# Side-chain swaps in an antibody Fv directed at an XkdX family protein

The target was an XkdX family protein from Lactobacillaceae.

Target sequence: MELTATDYEILKAIYTGRVSSGTPVNHFVDYCDNVIGGDPKPLVAAGYIVTDHNEINGLTEKGTKAYEAHAAQESNS

Starting Fv, numbered sequentially along each chain: VH: EVQLQESGAELMKPGASVKISCKATGYTFTSYEMEWIKQRPGHSLEWIGEIDPEDGDTYYNEKVKGKVTFTADASSNTAYMQLSSLTSEDSAVYYCARMGSSDYYWGQGTTLTVSS VL: DIELTQSPATLSVTPGDSVSLSCRASQSVNVFLHWYQQKSHESPRLLIKYANKLQSGIPSRFSGSGSGTDFTLSINSVETEDFGVYFCQQIHRYPLTFGGGTKLDIK

All structures and binding outcomes described here were computed, not measured.

## 1. VH T58S/G100A

VH Thr58 lay at the fringe of target His53, and VH Gly100 grazed target Asp30. The variant performed on a par with the starting design in silico and was not retained. Ser58 made no steady contact, and Ala100 still only brushed Asp30. The hydrogen bond from VH Asp57 to His53 and the packing of VH Met99 against target His27 disappeared without evident cost.

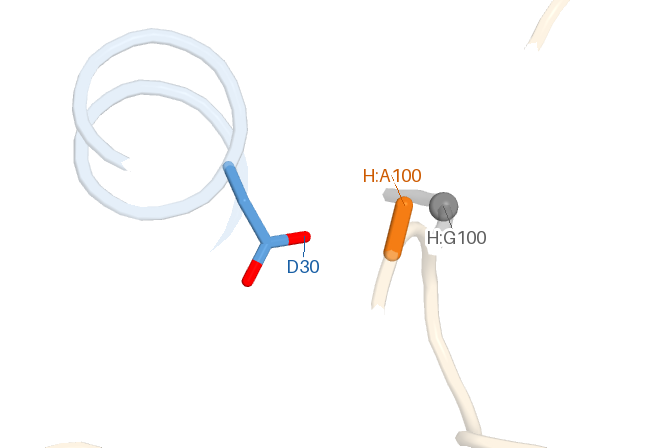
VH G100A beside target Asp30, with the old residue gray, the new one orange and the target blue. Only one of the repeated predictions is pictured each time, with dashes for its possible hydrogen bonds; some don't hold up in repeat predictions, and the text doesn't count them.

## 2. VH G100S / VL N30G

VH Gly100 had little contact, whereas VL Asn30 hydrogen-bonded to the backbone of target Arg18. In silico, the pair underperformed the parent sequence, the best design so far. Ser100 added nothing at target Asp30, and Gly30, lacking a side chain, lost the bond to Arg18. That loss was a plausible cause, although neither swap was isolated and contacts shifted elsewhere too.

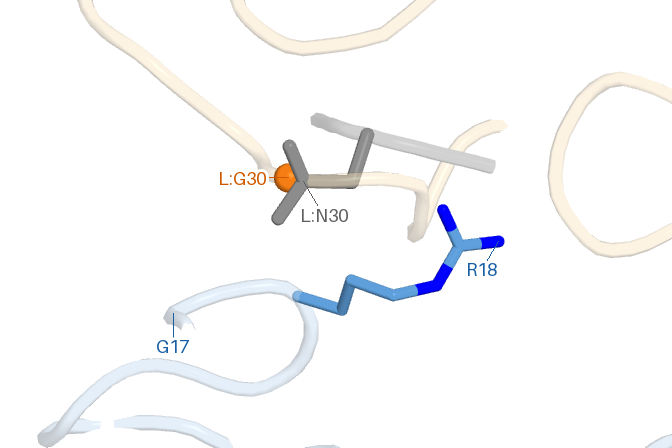
VL N30G beside target Gly17 and Arg18.

## 3. VL F32V/Y94H

VL Phe32 rested against target Val19, Thr23 and Tyr31, and VL Tyr94 against target Pro24, Asn54 and Glu55. The variant underperformed by a wide margin in silico, and it could not be placed reliably on the target. Shrinking both aromatic residues probably removed too much packing surface, but their shares could not be separated.

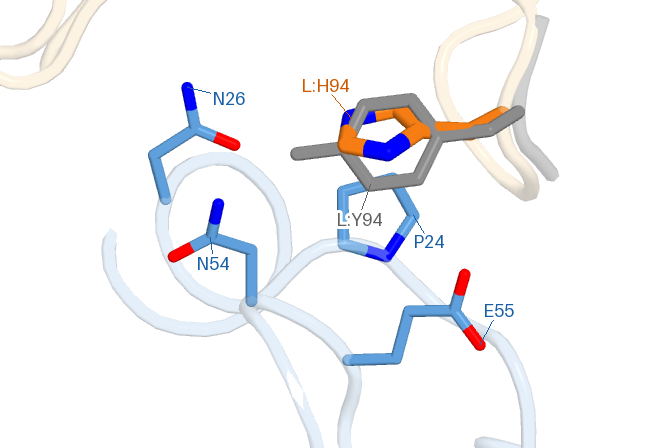
VL Y94H, overlaid on the parent's pose, near target Pro24, Asn54 and Glu55.

## 4. VL H92Q

In CDR-L3, VL His92 hydrogen-bonded to target Ser20 through its side chain and to target Thr23 through its backbone. Glutamine outperformed it in silico, and this variant became the parent sequence. Gln92 kept both bonds, while neighboring VL Arg93 lost its bond to Ser20 and its packing against target Gly22. A flexible amide may have fitted this loop more easily than a ring, but the contacts did not explain the gain.

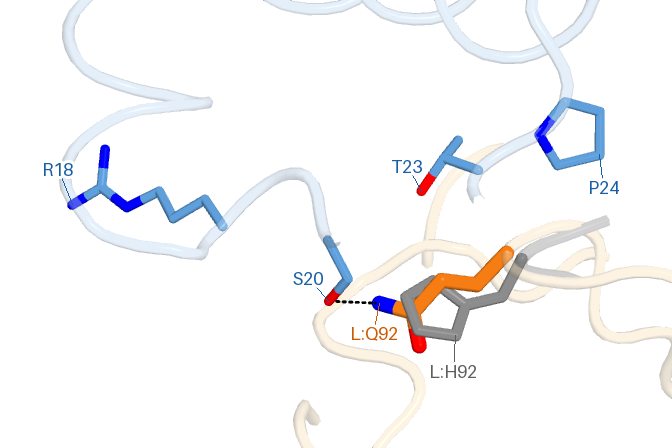
VL H92Q with target Arg18, Ser20, Thr23 and Pro24.

## 5. VL K49N

VL Lys49, a framework residue, formed a salt bridge with Asp30 on a target helix. With asparagine there, the design severely underperformed in silico. Shorter and uncharged, Asn49 only skimmed target Asn34, and VH Glu50 also lost its hydrogen bond to target Asn26. The likeliest cost was leaving the Asp30 carboxylate without its positive partner.

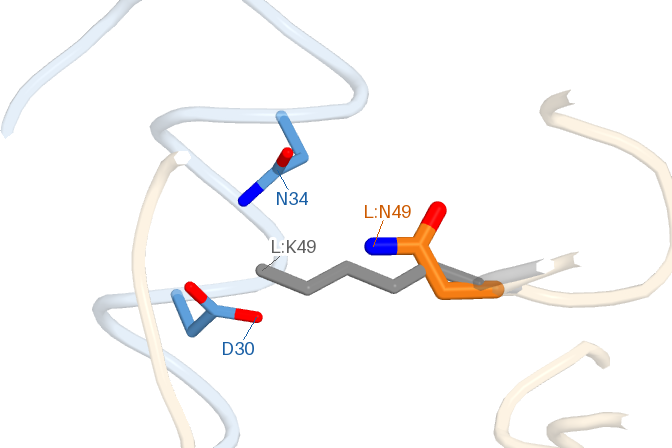
VL K49N facing target Asp30 and Asn34.

## 6. VL R93Y

VL Arg93 donated a hydrogen bond to the backbone of target Ser21. The swap greatly underperformed the parent sequence in silico. Tyr93 packed against target Ser20 and Gly22 and hydrogen-bonded to Ser20, while the VL Gln92 side chain switched from Ser20 to target Thr23. These new contacts apparently could not replace arginine's bond to the backbone, or perhaps its charge near an acidic protein.

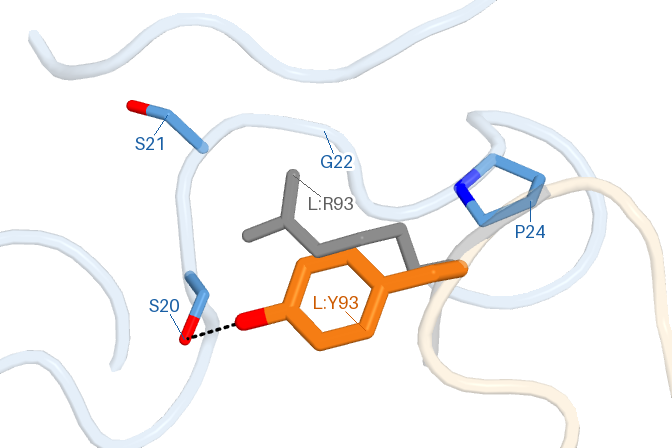
VL R93Y along target Ser20, Ser21, Gly22 and Pro24.

## 7. VL F32L

The ring of VL Phe32 spanned target Val19, Thr23 and Tyr31. Leucine underperformed it in silico. Leu32 held on to Tyr31 but no longer packed against the loop residues. Hydrophobicity alone seemed insufficient, since bridging loop and helix probably required a broad, flat ring.

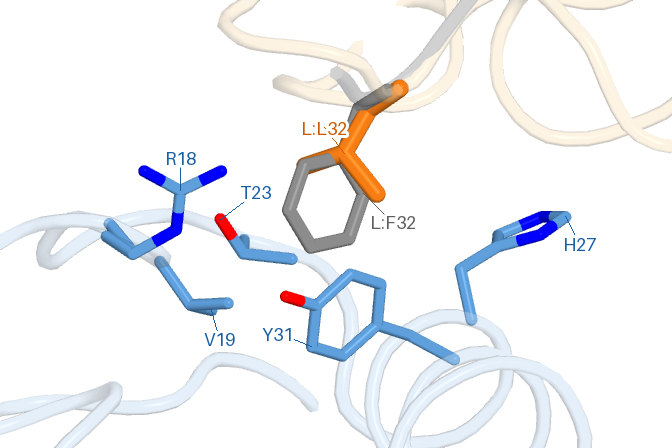
VL F32L among target Val19, Thr23, His27 and Tyr31.

## 8. VL K53S

VL Lys53, in CDR-L2, leaned against target Val35. In silico, the serine variant underperformed heavily. Ser53 had no lasting contact, and the bond between VH Glu50 and target Asn26 was lost. Lysine's long aliphatic stem may have covered Val35 while its charge complemented the acidic target, although so modest a contact hardly explained the size of the drop.

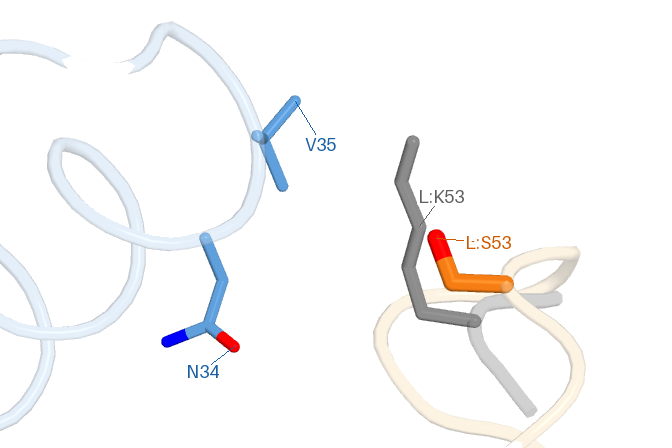
VL K53S near target Asn34 and Val35.

## 9. VL K53T/Y94F

In the parent sequence, VL Lys53 touched target Val35, and VL Tyr94 lay against target Pro24 and Glu55. Together the swaps underperformed sharply in silico. Thr53 lost Val35, and Phe94, without the hydroxyl, kept Pro24 but not Glu55. Given step 8, shortening Lys53 could have accounted for the result, so the hydroxyl's value remained uncertain.

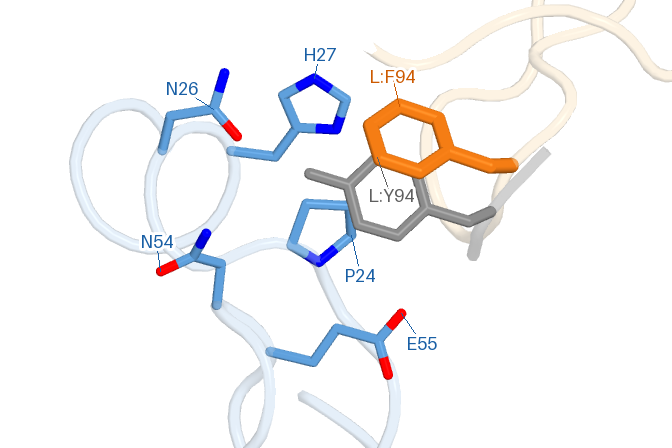
VL Y94F with target Pro24, Asn54 and Glu55.

## 10. VH M99H

VH Met99, in CDR-H3, packed against target His27. The variant matched the parent sequence in silico and was set aside. His99 found no stable partner on the target, which suggested that the methionine contact had contributed little.

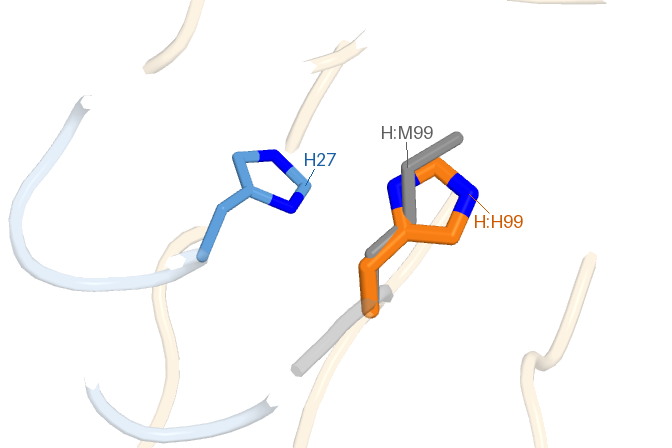
VH M99H opposite target His27.

## 11. VL Y50W/I91V

VL Tyr50 lay across target Asp30, Tyr31, Asn34 and Val35, hydrogen-bonding to Asp30 and to the backbone of target His27 and Tyr31. VL Ile91 touched His27. This pair outperformed the parent sequence in silico, and both swaps were carried forward.

Trp50 covered the same helical face, exchanging tyrosine's hydrogen bonds for a bond to Asn34, and Val91 still met His27. VH Tyr59 gained packing against target His53, while VH Glu50 and Met99 lost their contacts with target Asn26 and His27. The larger indole may have fitted the helix better, but the credit could not be assigned to either swap alone.

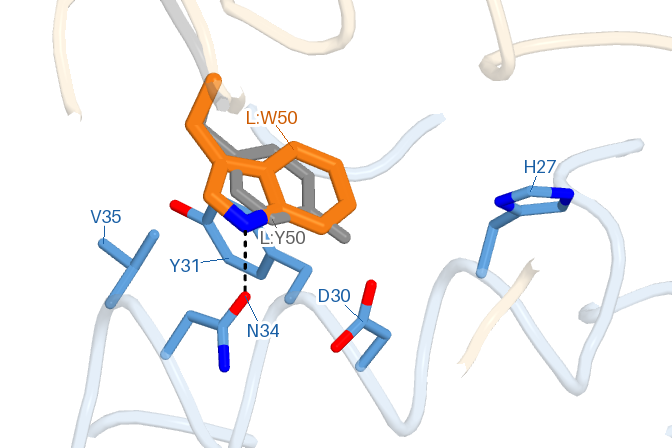
VL Y50W against target His27, Asp30, Tyr31, Asn34 and Val35.

## 12. VH G100Y

VH Gly100 made only glancing contact with target Asn26, His27 and Asp30. Tyrosine left performance in silico about level, so the parent sequence stood. Tyr100 packed against target Asn26, Val29 and Asp30, and the VH Ser101 backbone gained a hydrogen bond to Asp30. The cost of burying polar groups may have offset the added contact.

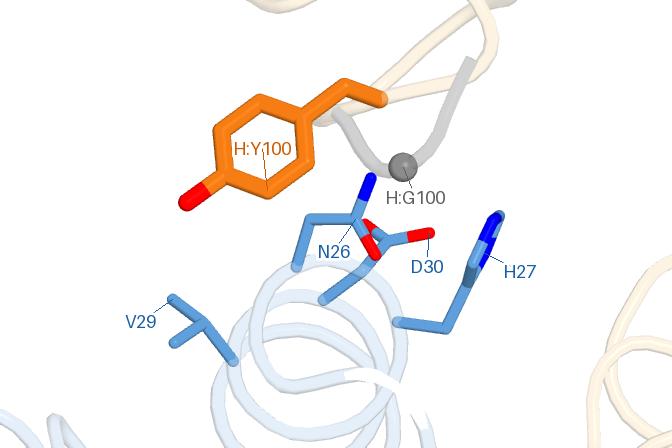
VH G100Y beside target Asn26, His27, Val29 and Asp30.

## 13. VL Y94H

VL Tyr94 rested on target Pro24 and Glu55. Introduced alone, histidine underperformed in silico. His94 nevertheless kept both contacts and added a hydrogen bond to Glu55. Elsewhere, VH Glu35 and the VH Thr58 backbone gained bonds to target His27 and His53, respectively, while VL Asn30 lost its bond to the backbone of target Gly17. The contacts gave no clear explanation, though tyrosine's larger, less polar ring may have suited Pro24 better.

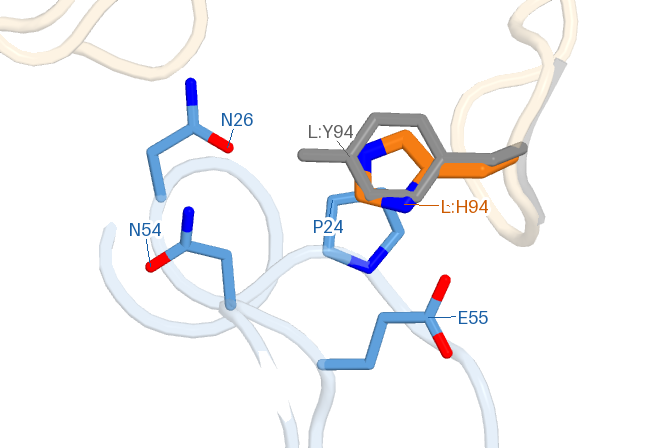
VL Y94H with target Pro24, Asn26, Asn54 and Glu55.

## 14. VL Q92N

VL Gln92 hydrogen-bonded to target Ser20 and, through its backbone, to target Thr23. The shorter amide outperformed it in silico and entered the parent sequence. Asn92 gave up Ser20 and engaged Thr23 with both side chain and backbone, while VH Asp57 lost its bond to target His53. With less flexibility to surrender, asparagine may have held the loop at a lower entropic cost.

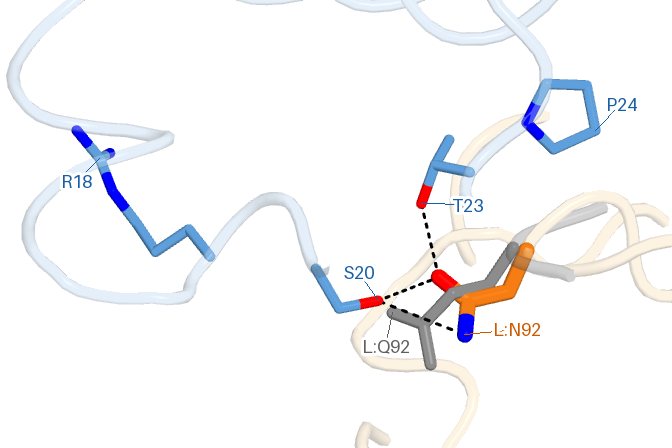
VL Q92N near target Arg18, Ser20, Thr23 and Pro24.

## 15. VL V31H

VL Val31, in CDR-L1, sat at the edge of target Tyr31. The swap made no appreciable difference in silico and was not kept. His31 formed no persistent contact, consistent with a peripheral position.

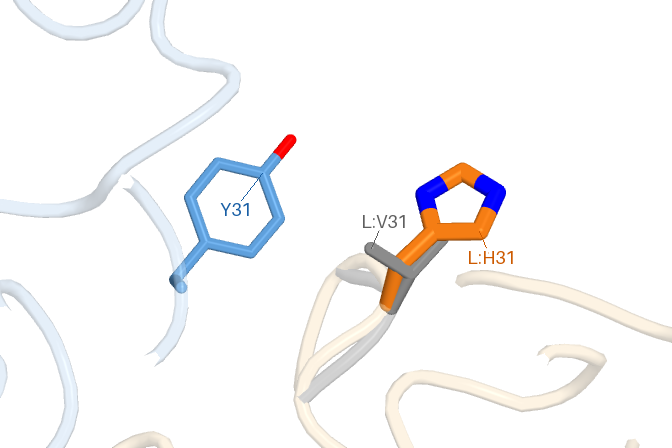
VL V31H near target Tyr31.

## 16. VL F32N/R93H

VL Phe32 covered target Val19, Thr23 and Tyr31, and VL Arg93 bonded to the backbone of target Ser21. In silico, the combination underperformed drastically, and no dependable model of the complex emerged. Earlier single swaps had been costly at both positions, so losing the aromatic ring and losing the arginine could each have contributed.

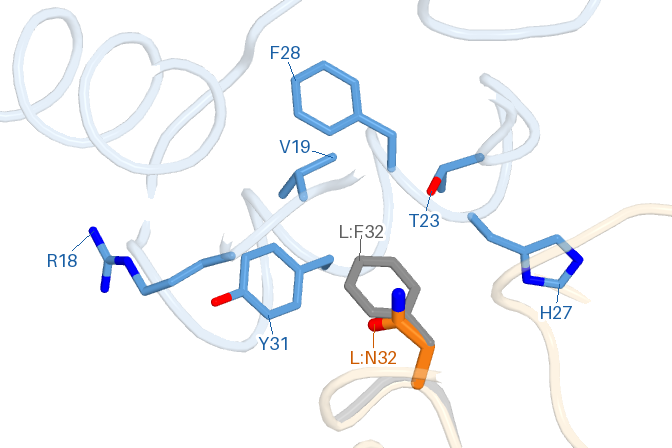
VL F32N, overlaid on the parent's pose, among target Val19, Thr23 and Tyr31.

## 17. VH S101L

VH Ser101 scarcely reached target Asp30. The leucine variant roughly tied with the parent sequence in silico and was not adopted. Leu101 packed against target Val29, Asp30 and Asp33, and its backbone hydrogen-bonded to target Asn34. As in step 12, extra contact along this largely polar side of the helix seemed to bring no net benefit.

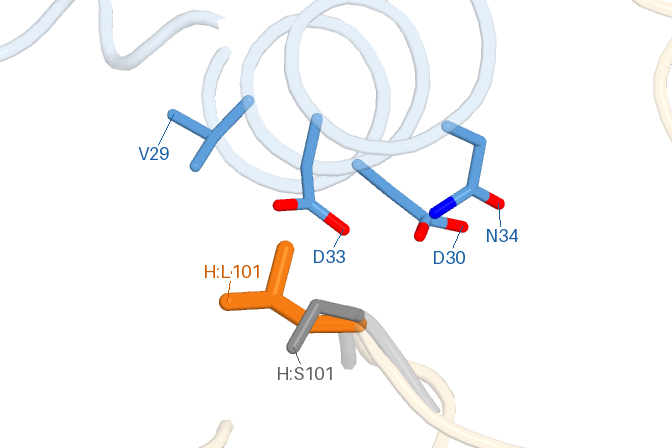
VH S101L beside target Val29, Asp30, Asp33 and Asn34.

## The final design and what the target favored

The best design came from step 14. It carried VL Y50W/I91V/H92N and far outperformed the starting Fv in silico.

Final sequence: VH: EVQLQESGAELMKPGASVKISCKATGYTFTSYEMEWIKQRPGHSLEWIGEIDPEDGDTYYNEKVKGKVTFTADASSNTAYMQLSSLTSEDSAVYYCARMGSSDYYWGQGTTLTVSS VL: DIELTQSPATLSVTPGDSVSLSCRASQSVNVFLHWYQQKSHESPRLLIKWANKLQSGIPSRFSGSGSGTDFTLSINSVETEDFGVYFCQQVNRYPLTFGGGTKLDIK

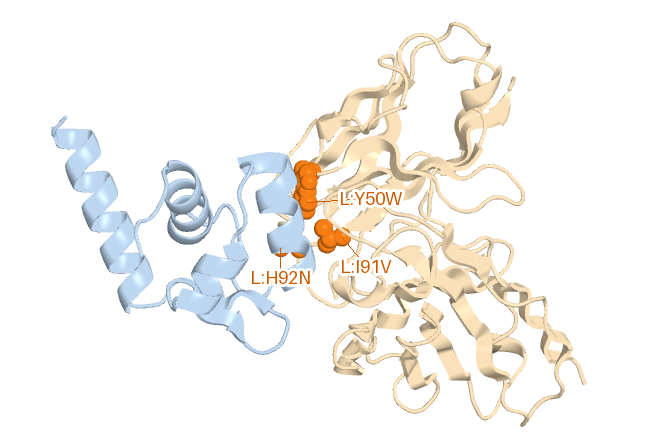
The final complex, with the target pale blue, the Fv pale orange and the side chains that differ from the start as orange spheres.

The predictions favored an interface carried mainly by VL. On the target helix, they favored tryptophan at VL 50 across Asp30, Tyr31, Asn34 and Val35, tested together with valine at VL 91 against His27. They also favored long, positive side chains nearby, with VL Lys49 pairing with target Asp30 and VL Lys53 retained near target Val35.

Along the target loop, the preferred residues were a phenyl ring at VL 32 bridging Val19 and Thr23 to Tyr31, a short amide at VL 92 for Thr23, arginine at VL 93 for the Ser21 backbone, and tyrosine at VL 94 over Pro24. VL Asn30, bonded to the target backbone at Gly17 and Arg18, probably helped as well. VH 58, VH 99 to 101 and VL 31 tolerated swaps without benefit, even where contacts were added.

For predicted binding, the changes to avoid were shrinking the aromatics at VL 32 and 94, replacing the lysines at VL 49 and 53 with short neutral residues, and trading away VL Arg93 for extra packing.